Student: The site on this target mixes two kinds of chemistry: exposed strand backbone and greasy side chains, with arginine and acidic residues close by. A binder has to satisfy the polar groups without leaving the greasy ones exposed to water. The target is a C1q domain-containing protein from the bacterium Pelosinus sp. UFO1, and the binder is a minibinder of 63 residues.

Target sequence: MSRTVNITEEIIVVSEGKKDIGKLAFLGNDGKFDPSVIPMQSVSISQCGVNMSADLSIPNDAWTNVTWGKKEYDSAQICNSDQKGFTVDADGLYLIEASVCFEINATGVRYIGITKNGSFIANQDLLAAPQLYYSYLPVQYVGRLKKGDVLQIYVYQSSGGALAVLSAPHGGIDQAHADGGGQPRFTLTQLSN

Starting binder sequence: MKKEEIIVSFEYKGKEYSITFMAEEDDDGNFTVKPMRSEHAAEVQYFYSNLSLLALFAFIKFS

How does the starting binder meet that surface?

Tutor: With two strands and a helix. In its first strand, the backbone of binder Glu5, Ile7 and Ser9 pairs with target residues Met1 to Ile7, while Glu4 forms a salt bridge with target Arg3. Binder Phe31, in the third strand, pairs with target Val142. The helix sets Leu53 and Leu54 against target Leu95, Val5, Ile7 and Leu24. All of this is modelled: no binder discussed here was made or tested, and both the structures and the effects on binding are computed.

Student: The first mutant combines A42G, N50G, L51S and L54V. Binder Ala42, in a loop, touches target Tyr133. On the helix, Asn50 meets target Phe26, Leu51 grazes Ile7, and Leu54 covers Val5, Ile7 and Leu24. What happens?

Tutor: It ranks far worse, so the starting design remains the best design so far. The model gives no trustworthy placement for this mutant, so its new contacts can't be read. Three of the substitutions trim helix side chains that face the target, and lost greasy cover may contribute, but nothing here separates the four.

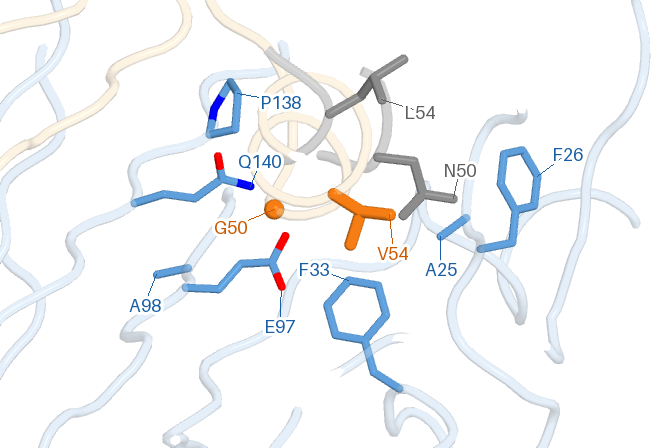
L54V and N50G laid onto the earlier design's pose, with the old side chains gray, the new ones orange and target residues such as Phe26 and Phe33 blue. Throughout, dashed lines are the polar contacts of just the one model drawn; a bond that most other predictions lack is treated as absent in the text.

Student: Next is V8I, in the first strand. Val8 lightly contacts target Val5. Does one more carbon matter?

Tutor: This mutant ranks worse and is set aside. Ile8 keeps no lasting contact with the target. The added bulk may fit poorly, though both side chains are greasy and the change is small.

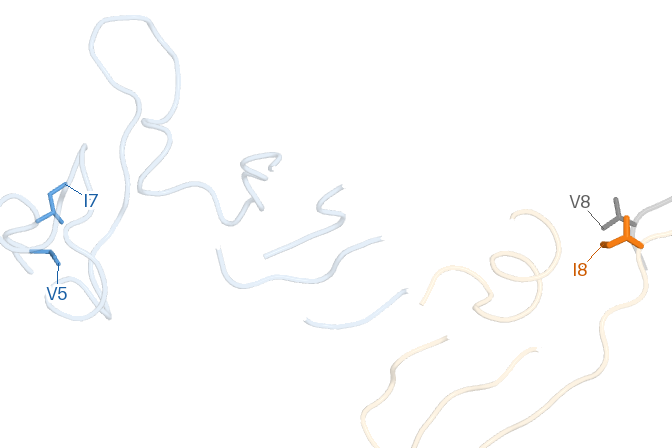
V8I beside target Val5 and Ile7.

Student: What about Q45I on the helix? Gln45 sits at the edge of target Tyr134 and Tyr136.

Tutor: The substitution is expected to reduce affinity strongly, and it isn't kept. No reliable arrangement emerges, so there are no new contacts to compare. Isoleucine can't hydrogen-bond through its side chain as glutamine can, which may count against it here.

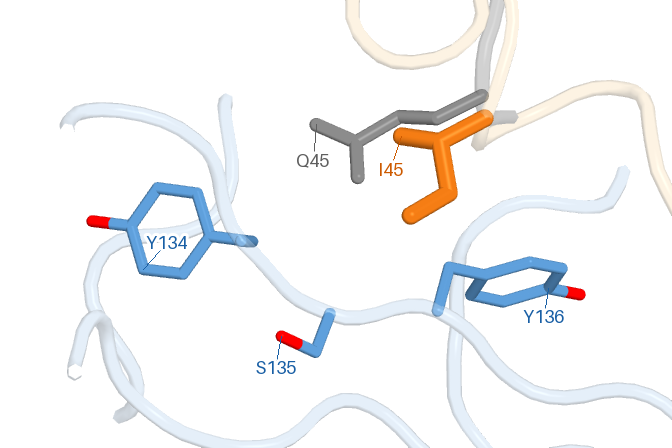
Q45I laid onto the earlier design's pose, near target Tyr134, Ser135 and Tyr136.

Student: And S49A, also on the helix? Ser49 makes a hydrogen bond to target Gln140 through its backbone.

Tutor: S49A ranks better and becomes the best design so far. Ala49 keeps that bond, as a backbone contact can survive a side-chain change. Nearby, binder Ala42 gains target Pro130, Glu43 gains Tyr133 and Gln45 gains Ser135, while Lys34 loses Gln124. The serine hydroxyl had no listed partner, so losing it probably costs little.

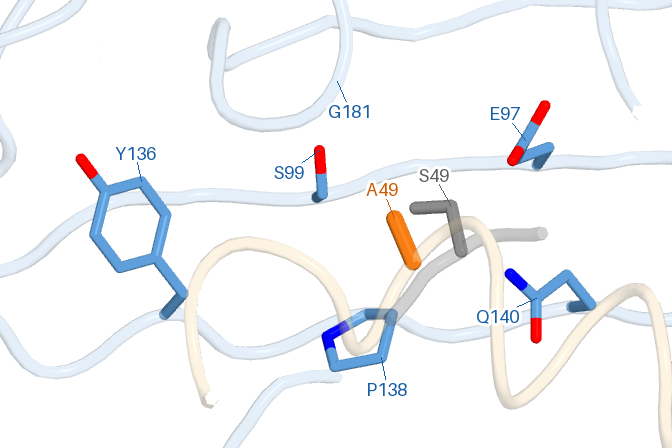
S49A near target Gln140, Tyr136 and Pro138.

Student: On that design, Y46H. Tyr46 lies on the helix against target Tyr136, His177 and Gly182.

Tutor: It ranks higher and is carried forward. His46 stays on Tyr136 and exchanges the other two for target Gly172; elsewhere, binder Arg37 reaches Leu127. Histidine is smaller but still aromatic, which may be why it keeps its place beside the tyrosine.

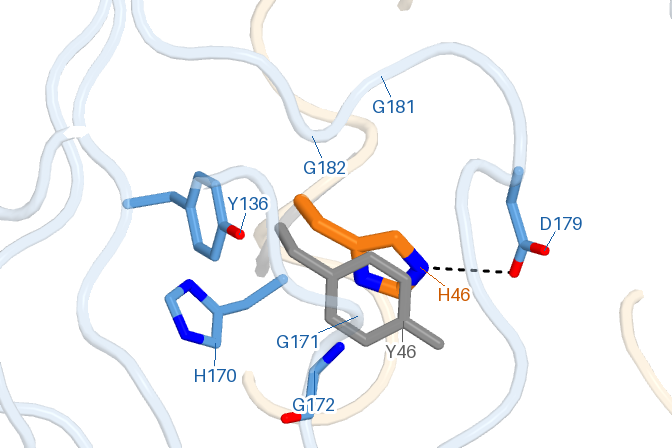
Y46H near target Tyr136, Gly172 and Gly182.

Student: Then F57M. Phe57, on the helix, has only light contact with target Leu95 and Val142.

Tutor: The mutant ranks level with the best design so far, which stays in place. Met57 still brushes Val142 but not Leu95, and binder Arg37 lets go of Leu127. One greasy side chain replaces another at a lightly used spot, a plausible reason for so little change.

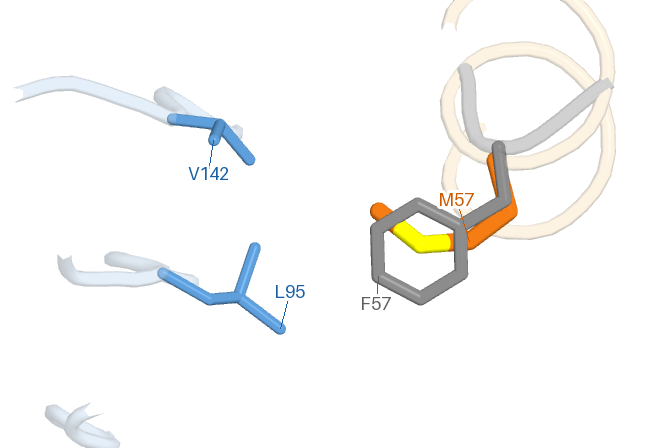
F57M beside target Leu95 and Val142.

Student: How about N30I in the third strand? Asn30 hydrogen-bonds to target Tyr141 and rests against Tyr141 and Gly143.

Tutor: A far lower rank, so asparagine stays. The mutant's position can't be predicted with confidence, leaving its contacts unknown. The likely problem is polarity: isoleucine's side chain can't replace the hydrogen bond.

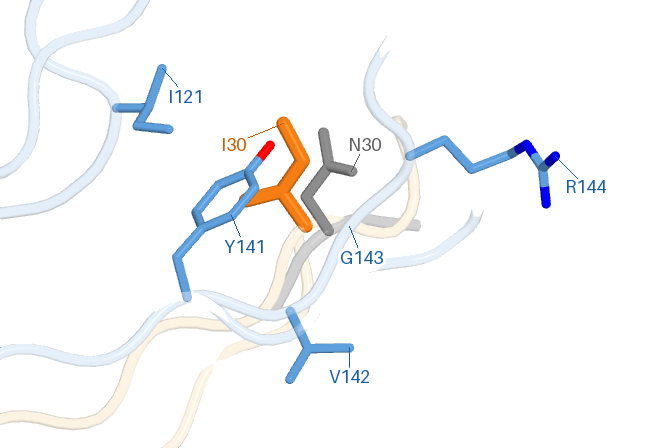
N30I laid onto the earlier design's pose, near target Tyr141, Val142 and Gly143.

Student: Now a group: R37E, Q45E, F47L and F57M. Binder Arg37 contacts target Leu127, the side chain of Gln45 hydrogen-bonds to the backbone of Tyr136, Phe47 lies against Asp179, and Phe57 grazes Leu95 and Val142.

Tutor: The group ranks far worse and is dropped. Again the modelled complex is too uncertain to show what replaces those contacts. F57M alone made no real difference, so suspicion falls on the other three or on the combination. Two of them add negative charge, but neither is isolated.

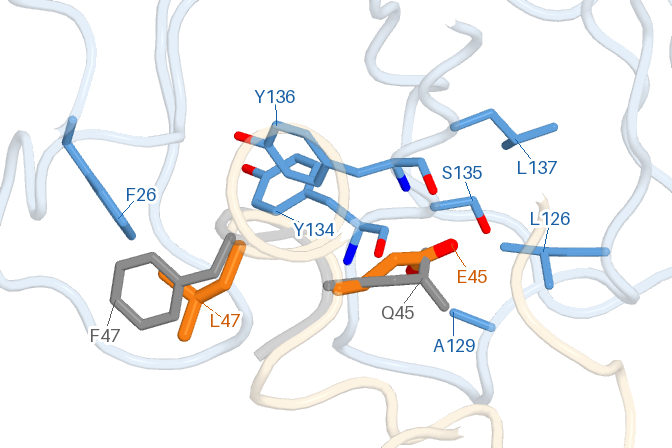
F47L and Q45E laid onto the earlier design's pose, near target Tyr134, Ser135 and Tyr136.

Student: A42P, in the loop before the helix? Ala42 touches target Pro130 and Tyr133.

Tutor: That substitution is expected to enhance affinity, and it joins the best design so far. Pro42 touches the same two residues, and binder Ser9 gains target Asn6. Contacts this similar don't really explain the gain.

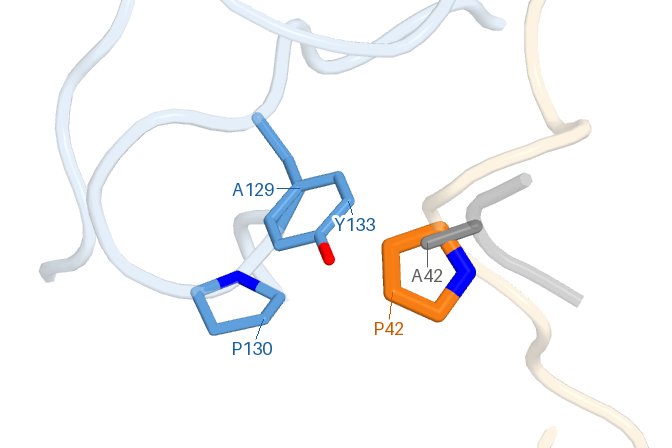
A42P against target Pro130 and Tyr133.

Student: What does S9N do in the first strand? Ser9 pairs through its backbone with target Val5 and Ile7, and touches Asn6.

Tutor: Its rank is essentially unchanged, so Ser9 stays for now. Asn9 keeps the pairing and adds a hydrogen bond to Asn6, as its polar side chain allows. Meanwhile, binder Arg37 loses a salt bridge with target Asp125, which may offset the gain.

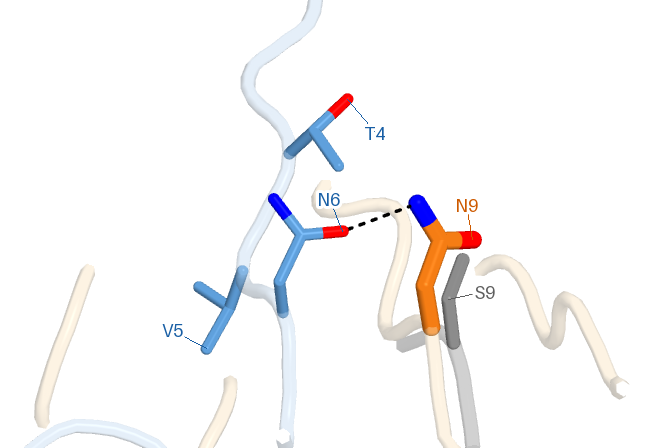
S9N near target Thr4, Val5 and Asn6.

Student: K34Q, in the third strand? Lys34 lies along target Gln124.

Tutor: It ranks worse, and lysine is retained. Gln34 still lies on Gln124. Binder Arg37, Leu53 and Leu54 gain contacts with target Asp125, Leu27 and Ile11, while Ser9 loses Asn6. The contacts don't account for the drop; the lost positive charge is one possibility.

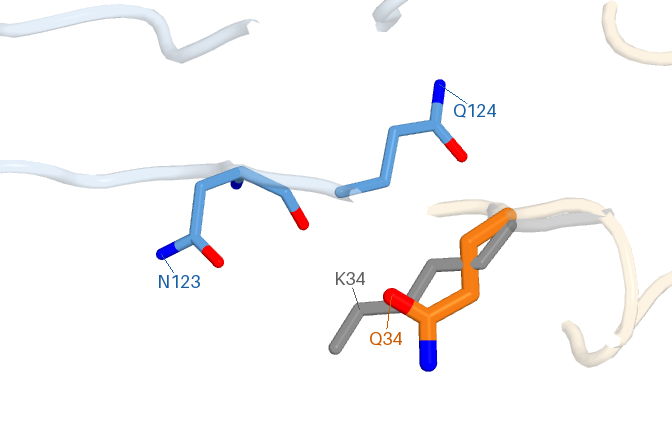
K34Q near target Asn123 and Gln124.

Student: Another group: S9N, N30A, A41R and L53K. Ser9 and Asn30 have the contacts already described, Ala41 has no steady one, and Leu53 covers target Phe33 and Leu95.

Tutor: Together they rank worse, and none is adopted. Asn9 and Arg41 have no steady contact. Ala30 still touches Tyr141 but without the hydrogen bond, and Lys53 leaves the greasy pair for a salt bridge with target Glu97. Binder Pro35 and His46 also lose contacts. The losses may outweigh the new salt bridge, though no single substitution can be blamed.

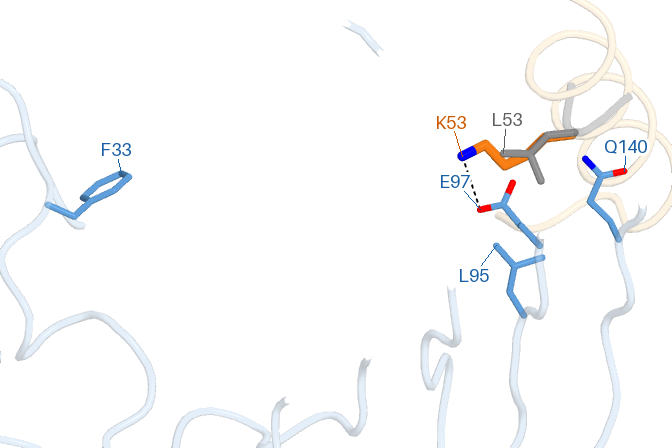
L53K near target Glu97, Phe33 and Leu95.

Student: F10H, at the end of the first strand? Phe10 covers target Ile7.

Tutor: This one ranks far lower, and phenylalanine stays. His10 still touches Ile7, and binder Lys13 even gains a salt bridge with target Asp174, but Ile6 loses Arg3 and His46 loses Gly172. Histidine is more polar, so it probably suits greasy Ile7 less well, although the contacts alone don't explain so large a drop.

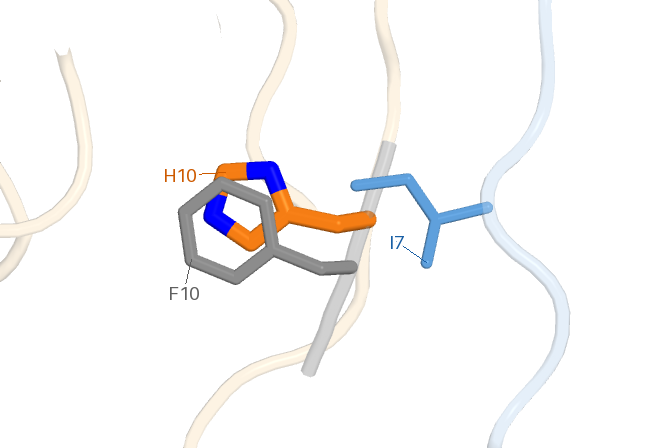
F10H against target Ile7.

Student: And R37K, N50S, L53K and F62N together? Arg37 has its salt bridge with target Asp125, Asn50 meets Phe26 and hydrogen-bonds to Arg185, Leu53 covers Phe33 and Leu95, and Phe62 touches Pro39.

Tutor: The mutant ranks worse, leaving the best design so far unchanged. Lys37, Ser50 and Asn62 hold no steady contact, while Lys53 again pairs with Glu97. Binder Ile6, Val8 and Ser9 each lose a contact in the first strand. The wider loss of contact fits the result, but the four can't be separated.

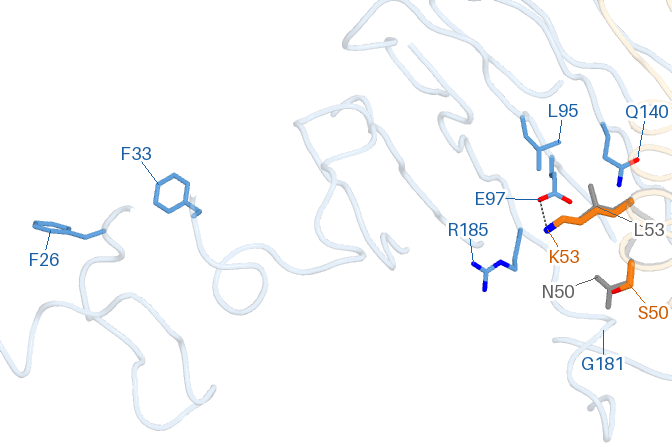
L53K and N50S near target Phe26, Leu95, Glu97 and Arg185.

Student: Next, S9N, P35I, P42G and F62N. Ser9 pairs with target Val5 and Ile7, Pro35 contacts Gln124 and Leu126, Pro42 contacts Pro130 and Tyr133, and Phe62 contacts Pro39.

Tutor: The set ranks better, and all four are carried forward. Asn9 hydrogen-bonds to Asn6. Ile35 gains a backbone hydrogen bond to Gln124 and contact with Pro138, Gly42 only skims its old partners, and Asn62 moves to Arg3. Binder Lys34 now hydrogen-bonds to target Asn123, but Arg37 loses Asp125. Greasy Ile35 suits Leu126 and Pro138, though credit can't be assigned within the set.

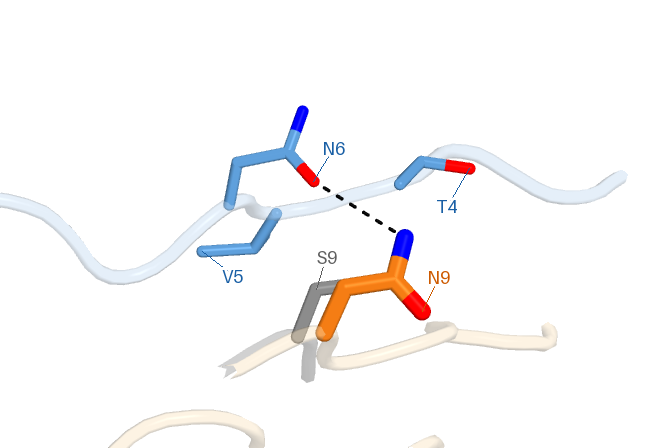
S9N near target Thr4, Val5 and Asn6.

Student: From there, K13Y, V33E, I35T and Q45F? Lys13 has no steady contact, Val33 lies on target Gln140, Ile35 has the contacts just described, and Gln45 hydrogen-bonds to the backbone of Tyr136.

Tutor: They rank far worse, and the best design so far is kept. No dependable binding arrangement is found. V33E and I35T make greasy strand positions more polar, and Q45F removes a hydrogen-bonding side chain; any of these could hurt, but none is tested alone.

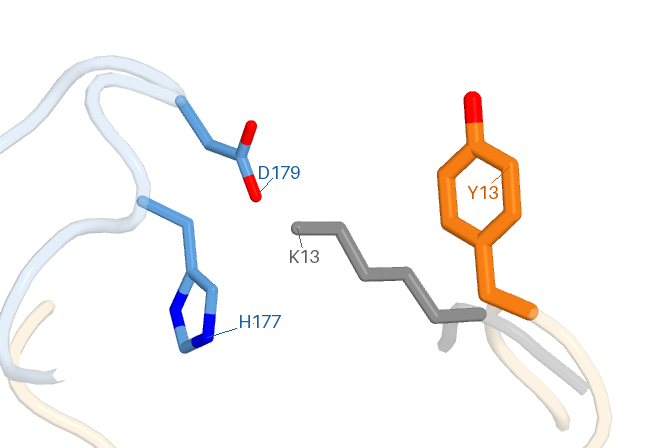
K13Y laid onto the earlier design's pose, near target His177 and Asp179.

Student: L53E by itself? Leu53 now covers target Leu27, Phe33 and Leu95.

Tutor: It ranks about equal, so leucine remains. Glu53 sits against Glu97, a like charge, and gives up the greasy contacts. Yet binder Ser52 gains a hydrogen bond to target Gln140, and His46 gains one to the backbone of Gly172. Those gains may balance the poorer chemistry at position 53.

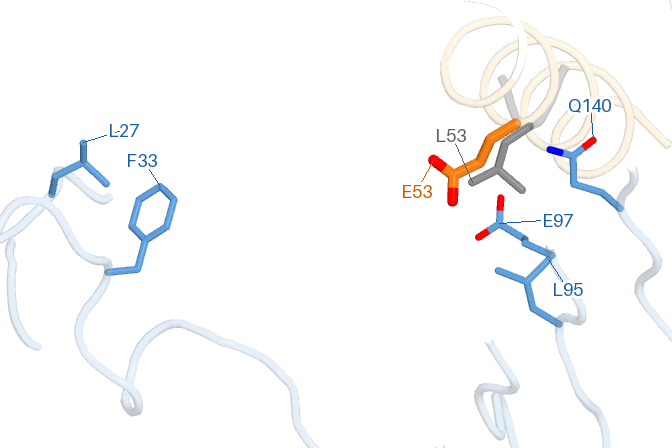
L53E near target Glu97, Leu95 and Phe33.

Student: What of F31W, N50Y, L56Y and F59R? Phe31 pairs with and covers target Val142, Asn50 meets Phe26, Leu56 grazes Gln140 and Val142, and Phe59 grazes Arg3.

Tutor: The group is expected to reduce affinity greatly and is rejected. Its predicted placement is too unsure to interpret. Three substitutions enlarge side chains and F59R brings positive charge towards Arg3, so crowding or repulsion is possible, but the cause stays open.

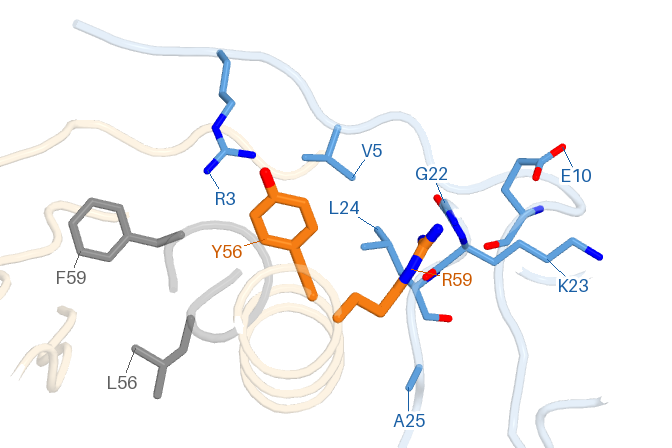
L56Y and F59R laid onto the earlier design's pose, near target Arg3, Val5 and Leu24.

Student: Which design comes out on top, then?

Tutor: The one carrying S9N, P35I, A42G, Y46H, S49A and F62N relative to the start. It ranks far better than the starting design, and its predicted interface is confident.

Final binder sequence: MKKEEIIVNFEYKGKEYSITFMAEEDDDGNFTVKIMRSEHAGEVQHFYANLSLLALFAFIKNS

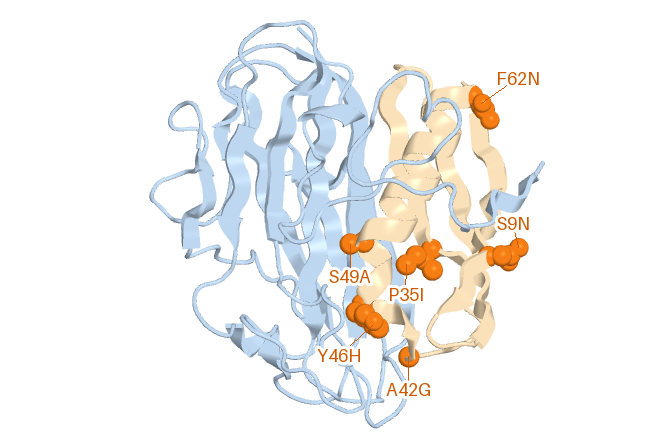
The whole final complex, with the target pale blue, the binder pale orange and the side chains that differ from the start shown as orange spheres.

Student: So what does this target want from a binder?

Tutor: The predictions favor a first strand that pairs by backbone with target Arg3, Val5 and Ile7, with Glu4 facing Arg3. Position 8 prefers valine to isoleucine, and position 10 wants phenylalanine over Ile7. Asn9 is acceptable, but alone it brought no clear gain.

In the third strand, keep Asn30 for its hydrogen bond to Tyr141, and avoid isoleucine there. Lys34 is favored over glutamine. Phe31, Val33 and Ile35 offer greasy cover, though the evidence against changing them comes only from groups.

On the helix, position 45 needs a side chain that can hydrogen-bond to the backbone of Tyr136; isoleucine fails clearly. Small Ala49 and aromatic His46 are favored. Leu53 and Leu54 cover greasy target residues, but position 53 is tolerant: glutamate ranks level, and lysine appeared only in losing groups. Position 57 accepts methionine. Asn50 is best left alone, with the caution that its replacements were never tested singly. The loop at 42 accepts proline or glycine in designs that rank well, so its exact need is unsettled.

Above all, avoid giving up a hydrogen bond or greasy cover for a new charge: a salt bridge with Glu97 did not rescue either group that contained it.